Side-chain edits in a minibinder against a Xanthomonadales protein

The target is the nucleoprotein/polynucleotide-associated enzyme from Xanthomonadales.

Target sequence: MSDSLRDQLLKAGFKPSPKPPQKAKPHPRPTAHKPEPGKPRAPAEPDLAQAFALRAKSDRAEREAAEREAREKAAEKKERKRKLQVLLEGKAQNQADAEQARNFEFAGKIRRVYVTPEQLQQLNRGELGVLMHGGRALVVARDVALAAQAIAPETVALLVDPDAPAEDDGIPDDLVW

Starting minibinder sequence: QSLYEIAREIFYLNLGYFSYELGFPFTESDINKLEKKFLDDAKYYKIDDYELIYDMGYYMLEDFVDDN

A model of the two together, with the target as the first chain:
Amino acid sequence: MSDSLRDQLLKAGFKPSPKPPQKAKPHPRPTAHKPEPGKPRAPAEPDLAQAFALRAKSDRAEREAAEREAREKAAEKKERKRKLQVLLEGKAQNQADAEQARNFEFAGKIRRVYVTPEQLQQLNRGELGVLMHGGRALVVARDVALAAQAIAPETVALLVDPDAPAEDDGIPDDLVW
Amino acid sequence: QSLYEIAREIFYLNLGYFSYELGFPFTESDINKLEKKFLDDAKYYKIDDYELIYDMGYYMLEDFVDDN
């Protein structure tokens, strides 16, 4: 039974310590060598106490500005996520028995989505598109893909322009065969 | 080891990150529902790339944390 990780998390993780959330990072490796600590600082002069207070006030203002910017960016991200969730509800046309792979490039890697032969033709004609949302490749109608592009263009992984000419990678015209 | 057995391991790695590193207090009921949905989606969308499985688990848990 390969549930030991689940059991460890269930026993230890149901009441985590109340720490503020932090952005995801790789697990830090311990790199501490024991440097010799320096001597304590000499006592501050009176002018240094005023300079320290001015520095602390400036640091607080910078921290508050960064916190406000982070809240604004988080609010923007949450709003786009909400718009995408509403837009995409009930719009995925993926079919469980579809067996034809359609490859596409996303984030520098070749990905695939499985479609029916009719859907493959619709994708190649630009009547369907592929979105990457929540780690899933969603097959959606062109109108849905355009609306998603307007909200978050990075979500659109494949959307063929039906009016675009096919000359970009064409064979030179001086070849008969 | 089958890809779906590995998918369960990857789901619990993601769960551990949100539970231990970010401090979110998942209940056992939450975990059971999320695991089932994750495995069902992995099968339905025919995810066969470990990176995509990891990303799907990460975003599914992030969405749950953001909504709760």

Every structure and outcome here is a computed prediction, and none rests on a binding experiment.

1. Leu52→Asp, in helix 3 of the binder, is predicted to strengthen binding greatly relative to the starting design. The leucine only grazes target Arg111, Met132 and Gly135, whereas the aspartate lies against Arg111 and forms salt bridges with it and with target Lys109. The binder shifts on the target, and its Asp49 also pairs with Lys109. The likely lesson is that this basic patch prefers a polar partner to a hydrocarbon side chain that hardly engages it. This mutant becomes the working design.

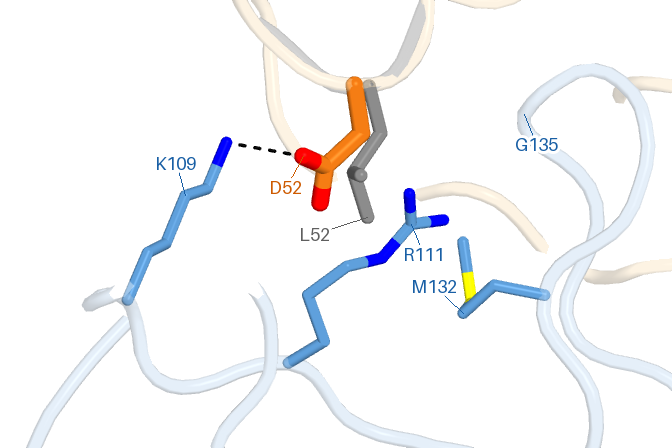
Leu52→Asp, with the old side chain in gray, the new one in orange, and target Lys109, Arg111, Met132 and Gly135 in blue. Here and below, any dashes link polar atoms that lie close in one sampled model; the text goes by what most predictions agree on, which may be fewer bonds.

2. Asp67→Ile, near the end of helix 3, leaves predicted binding about where it is. The aspartate brushes target Lys78, while the isoleucine hydrogen-bonds to that lysine through its backbone and rests on target Lys81. In the adjusted pose, binder Tyr45 meets target Ala92, and binder Asp66 pairs with target Lys77 and leans on Lys81, but binder Asp49 loses its salt bridge to target Lys109. The gains and the loss may simply offset each other. The working design keeps Asp67.

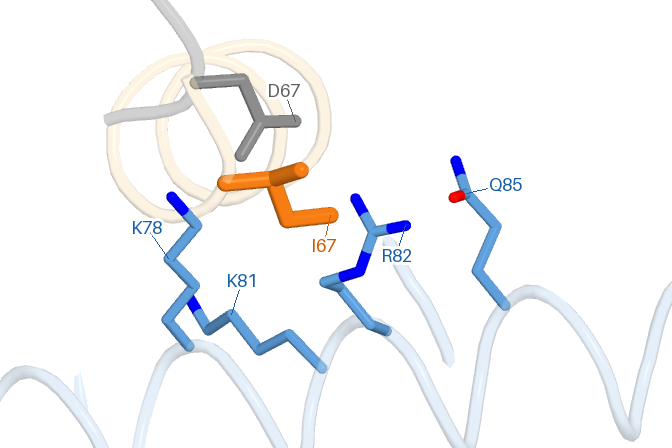
Asp67→Ile beside target Lys78, Lys81, Arg82 and Gln85.

3. For Leu13→Ser, in helix 1, the predicted effect is negative. The leucine makes only glancing contact with target Leu5, the serine has no lasting target partner, and the pose moves. So faint a contact is a thin explanation for the loss. Serine is also smaller, more polar and less inclined to form a helix than leucine, so the cost may lie partly in the binder's own structure. Leu13 stays.

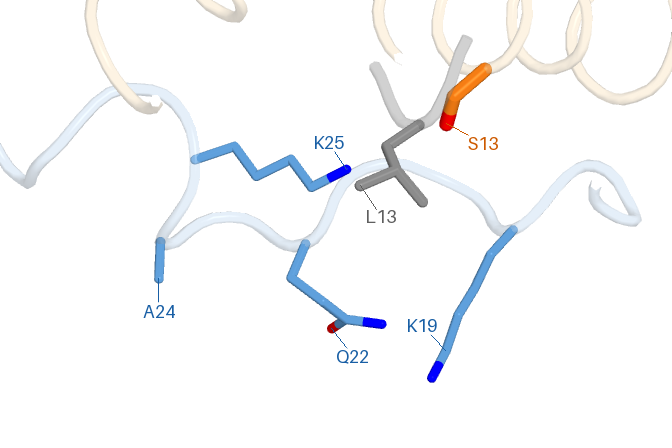
Leu13→Ser, shown with target Lys19, Gln22, Ala24 and Lys25.

4. Asp55→Asn, in helix 3, is predicted to diminish binding. The aspartate has no persistent contact with the target, and the asparagine just reaches target Gly134 and Gly135. As the binder resettles, its Asp63 gains a hydrogen bond to target Gln85 and its Asp66 meets target Lys78, but its Asp52 loses the salt bridge to target Lys109. Removing a negative charge near a basic surface could reduce attraction even without a direct ion pair at the edited position. The edit is not kept.

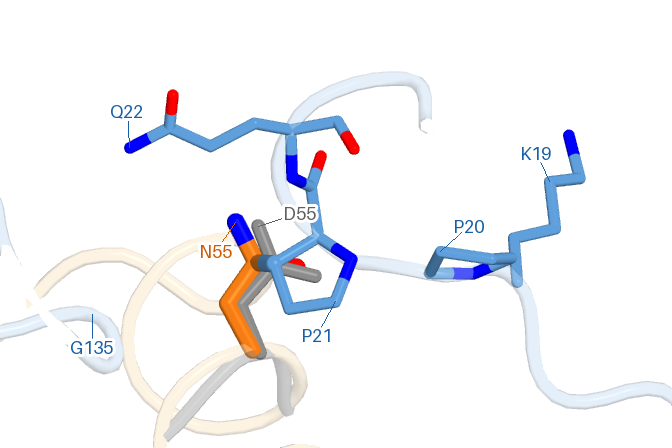
Asp55→Asn, with the old binder laid onto the new pose and target Lys19, Pro20, Pro21, Gln22 and Gly135 drawn.

5. Asp48→Gln, in the loop between helices 2 and 3, is predicted to weaken binding. The aspartate forms a salt bridge with Arg112, on a strand of the target, and the neutral glutamine keeps only marginal contact with that arginine. A salt bridge appears elsewhere, between binder Glu28 and target Arg6, but evidently does not compensate. The charge on this loop residue therefore seems to matter, and the working design retains Asp48.

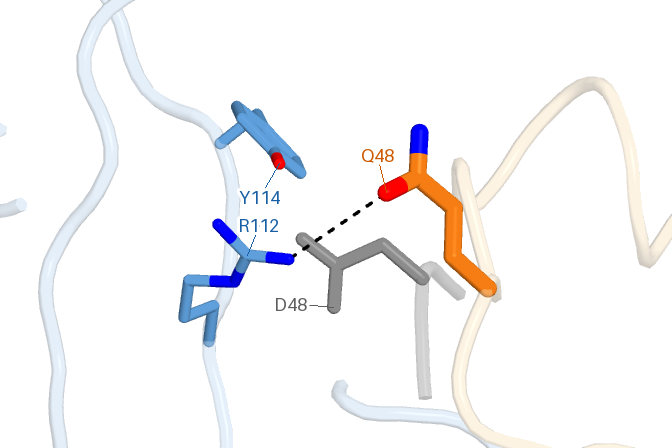
Asp48→Gln next to target Arg112 and Tyr114.

6. With Tyr45→Gln, in helix 2, the predicted effect is strongly negative. The tyrosine nestles against target Asn94, Arg136 and Leu138. The mutant cannot be placed on the target with confidence, so there are no new contacts to interpret. An aromatic ring offers a broad, rigid face to a leucine and to the flat ends of asparagine and arginine, and a narrow, flexible glutamine probably cannot replace it. Tyr45 is retained as a likely anchor.

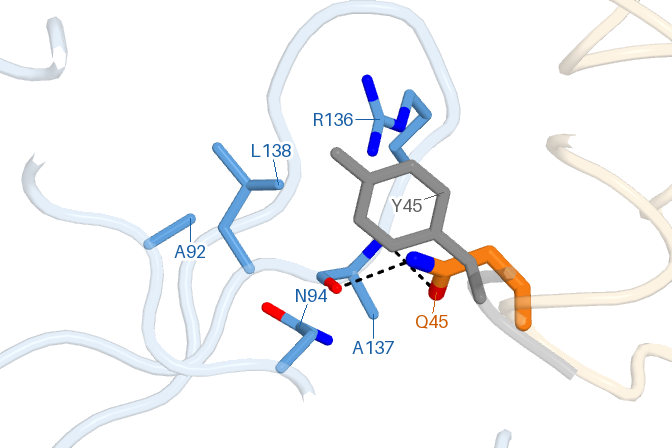
Position 45 in the Tyr45→Gln edit, with target Ala92, Asn94, Arg136, Ala137 and Leu138.

7. Binding is predicted to weaken with Asp41→Ser, one turn earlier in helix 2. The aspartate forms a salt bridge with target Arg136, the same arginine that binder Tyr45 lies against. Serine, shorter and uncharged, holds no stable contact with the target, and the binder changes position. This suggests that Arg136 is best served by a countercharge as well as by close packing. Asp41 remains in the working design.

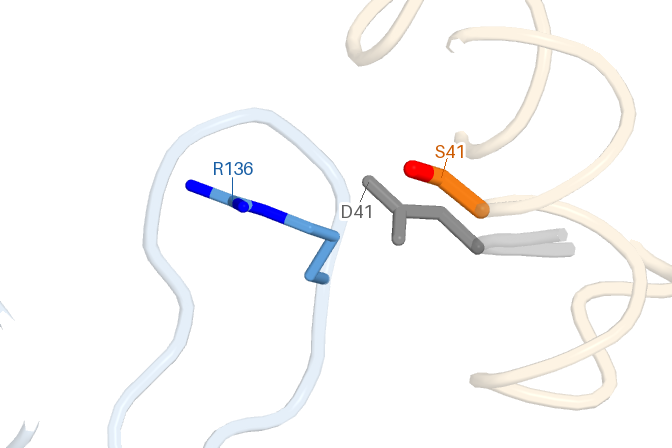
Asp41→Ser and target Arg136.

8. Met56→Glu, in helix 3, is predicted to diminish binding sharply. The methionine rests against target Arg136, and with glutamate in its place no reliable bound arrangement emerges. An acid beside an arginine can look attractive, but arginine also has a hydrocarbon stem and a flat face that suit nonpolar neighbours. Methionine presumably supplies this kind of contact, whereas a polar group would have to shed water to sit there. The mutant is set aside.

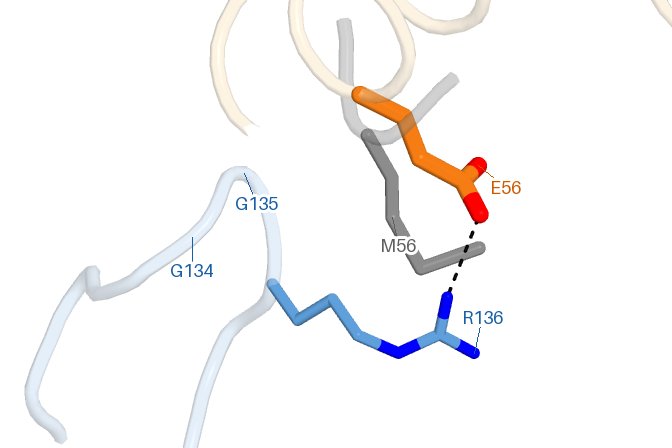
Met56→Glu, with target Gly134, Gly135 and Arg136.

9. The predicted effect of Glu62→Gln, farther along helix 3, is negative. Neither side chain keeps in regular touch with the target, although the pose changes, so direct contacts do not explain the result. Weaker long-range attraction to the target's basic residues is one possibility. The working design keeps Glu62.

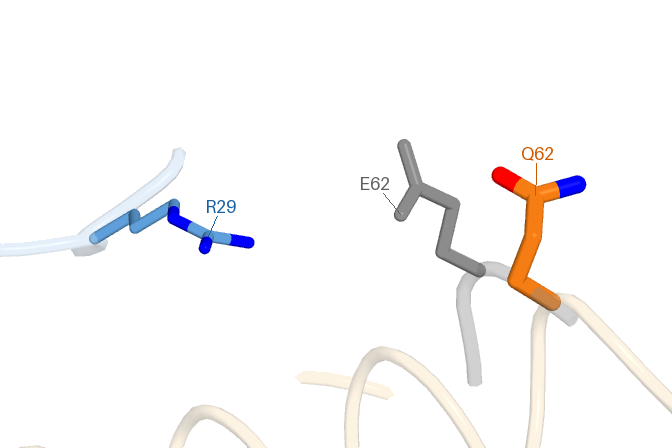
Glu62→Gln, shown with target Arg29.

10. Tyr54→Pro, in helix 3, is predicted to weaken binding severely. Neither residue has a consistent partner on the target. In the altered pose, binder Glu28 pairs with target Arg6 and binder Asp48 lies against target Tyr114, while binder Asp49 parts from target Lys109. These exchanges hardly account for so large a loss. Proline lacks the backbone amide hydrogen needed within a helix, and it probably distorts the segment that presents binder residues 52 and 56. The edit is discarded.

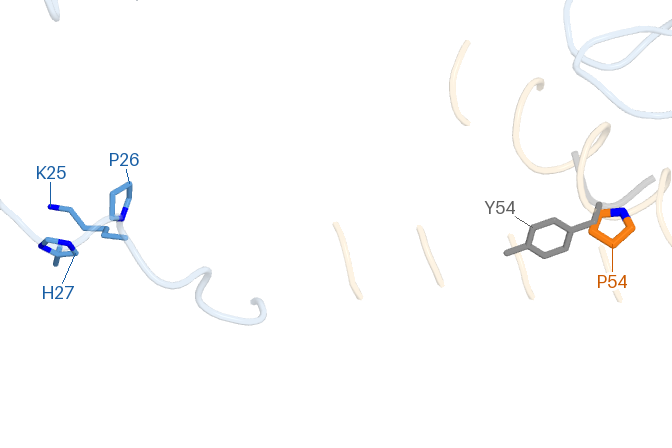
Tyr54→Pro, with target Lys25, Pro26 and His27.

11. Asp52→Gln, at the helix 3 position edited in mutant 1, is predicted to boost binding. The aspartate's salt bridges to target Lys109 and Arg111 disappear, but the glutamine still lies along Arg111, also meets target Met132, and hydrogen-bonds to the backbone of target Gly135. The pose shifts, bringing binder Tyr44 against target Ala96 and binder Asp49 into a salt bridge with Arg111. Since both aspartate and glutamine improve on leucine, the site seems to reward polar interactions without requiring a charge. Glutamine's extra length may let it reach the target backbone while Asp49 takes over pairing with the arginine. This mutant becomes the working design.

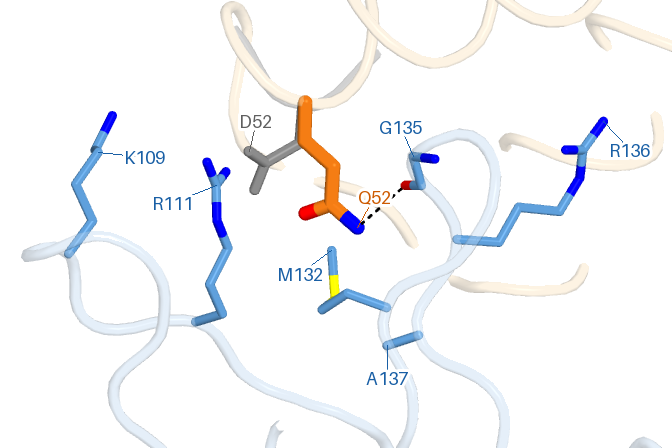
Asp52→Gln among target Lys109, Arg111, Met132, Gly135, Arg136 and Ala137.

12. Met56→Gln, in helix 3, has a strongly negative predicted effect. In the working design the methionine sits against target Gly135 and Arg136, and the mutant yields no trustworthy pose. Glutamine is neutral and close to methionine in length, so the loss with glutamate in mutant 8 is unlikely to stem from charge alone. Together the results point to a need for nonpolar character here. Met56 stays.

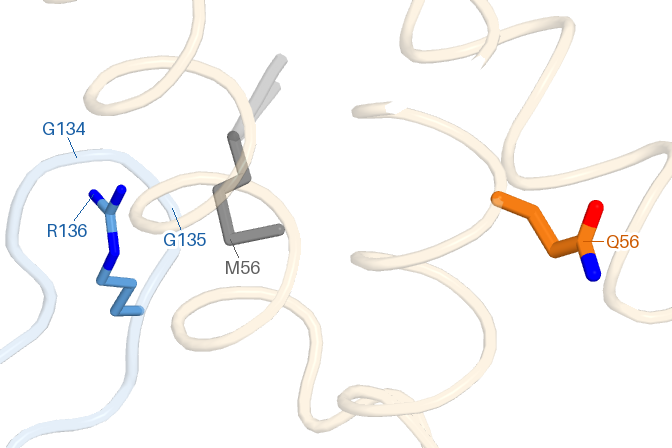
Met56→Gln, with the mutant laid onto the earlier design's pose beside target Gly134, Gly135 and Arg136.

13. Gly16→Ala, in helix 1, is predicted to strengthen binding. The glycine has no sustained target contact, while the alanine's methyl group lightly meets Leu5, Leu9 and Phe14, a hydrophobic group near the target's N terminus. The binder shifts so that its Glu28 pairs with target Arg6 and both its Glu28 and Ile31 settle against target Leu10, although its Tyr12 no longer rests on target Leu9. Alanine favors a helix far more than glycine does, so the gain may reflect a steadier helix 1 and a better fit nearby as much as the small new contact. The edit joins Gln52 in the working design.

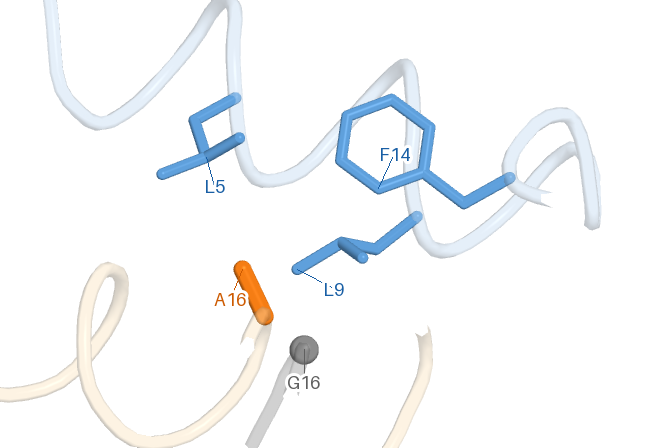
Gly16→Ala beside target Leu5, Leu9 and Phe14.

14. Asn32→Glu, in helix 2, is predicted to diminish binding greatly. The asparagine hydrogen-bonds to target Arg6, but the glutamate finds no stable partner. As the pose moves, binder Glu28 loses its salt bridge to Arg6 and its contact with target Leu10, and binder Arg8 separates from target Asp3. Binder Glu28 and Glu35 already flank position 32 on the same helical face, so another acid may crowd like charges and upset the arrangement around the arginine. The working design keeps Asn32.

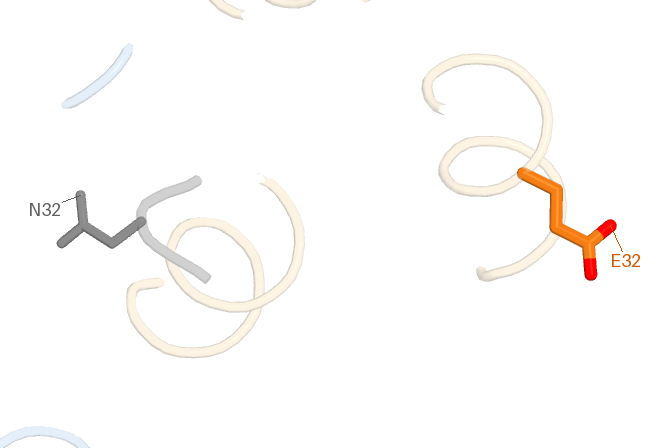
Asn32→Glu, with the old binder laid onto the new pose and no target residue near enough to be drawn.

15. Tyr54→Phe, in helix 3, has an essentially neutral predicted effect. The tyrosine has no enduring target contact, and the phenylalanine merely skims target Lys19 and Pro20. With a shift in pose, binder Leu15 comes away from target Leu9 and binder Glu28 from target Leu10, at no clear cost. The hydroxyl appears dispensable, which fits the idea that proline at this position acts through the backbone. The edit is not carried forward.

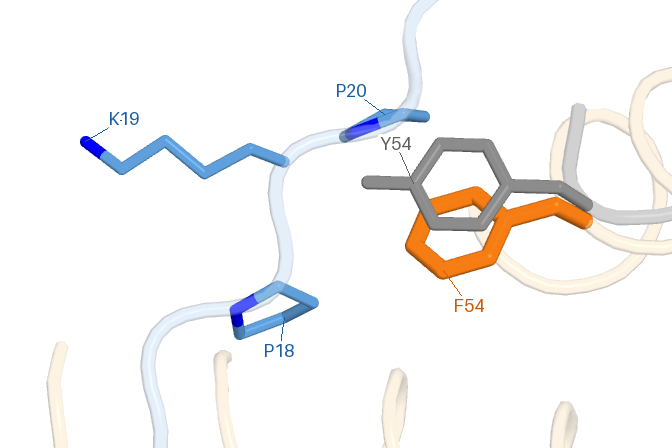
Tyr54→Phe, with target Pro18, Lys19 and Pro20.

The best design overall is mutant 13, which differs from the start by Gly16→Ala + Leu52→Gln. It is predicted to bind far better than the starting design, and its interface is modelled with confidence.

Final sequence: QSLYEIAREIFYLNLAYFSYELGFPFTESDINKLEKKFLDDAKYYKIDDYEQIYDMGYYMLEDFVDDN

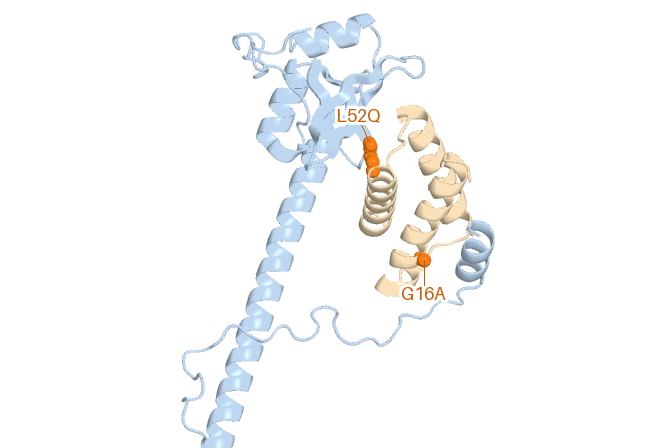
The whole final complex, with the target in pale blue, the binder in pale orange, and the side chains from Gly16→Ala + Leu52→Gln as orange spheres.

The predictions favor a binder that surrounds target Arg136 with complementary side chains: an aromatic ring at binder position 45, a nonpolar methionine at 56 and an acid at 41. At binder position 52 they favor a polar residue, and the best of those tried is glutamine, which lies along target Arg111 and reaches the backbone of target Gly135. An acid at binder position 48 is also preferred, apparently for target Arg112. In the final model, binder Asp49 and Glu51 pair with target Arg111 and Lys109, binder Asp63 and Asp66 pair with target Lys81, and binder Tyr44 and Lys46 hydrogen-bond to the backbone of the target loop spanning Asn94 to Ala98, although no edit tests these positions.

At the target's N-terminal helix, the predictions favor alanine over glycine at binder position 16, with binder Tyr12, Leu15 and Ile31 covering the target's leucines. They also favor a neutral, hydrogen-bonding asparagine at binder position 32, between the glutamates that pair with target Arg6.

The changes they disfavor most are glutamine in place of the ring at binder position 45, polar replacements at 56, glutamate at 32 and proline at 54 within helix 3. Smaller but clear predicted losses follow serine at 13 and removal of the acid at 41, 48, 55 or 62, even though 55 and 62 have no regular target partner. The binder's original acids are thus mostly worth keeping, but a nearby target arginine is not reason enough to add another where the existing side chain already packs against it or hydrogen-bonds to it.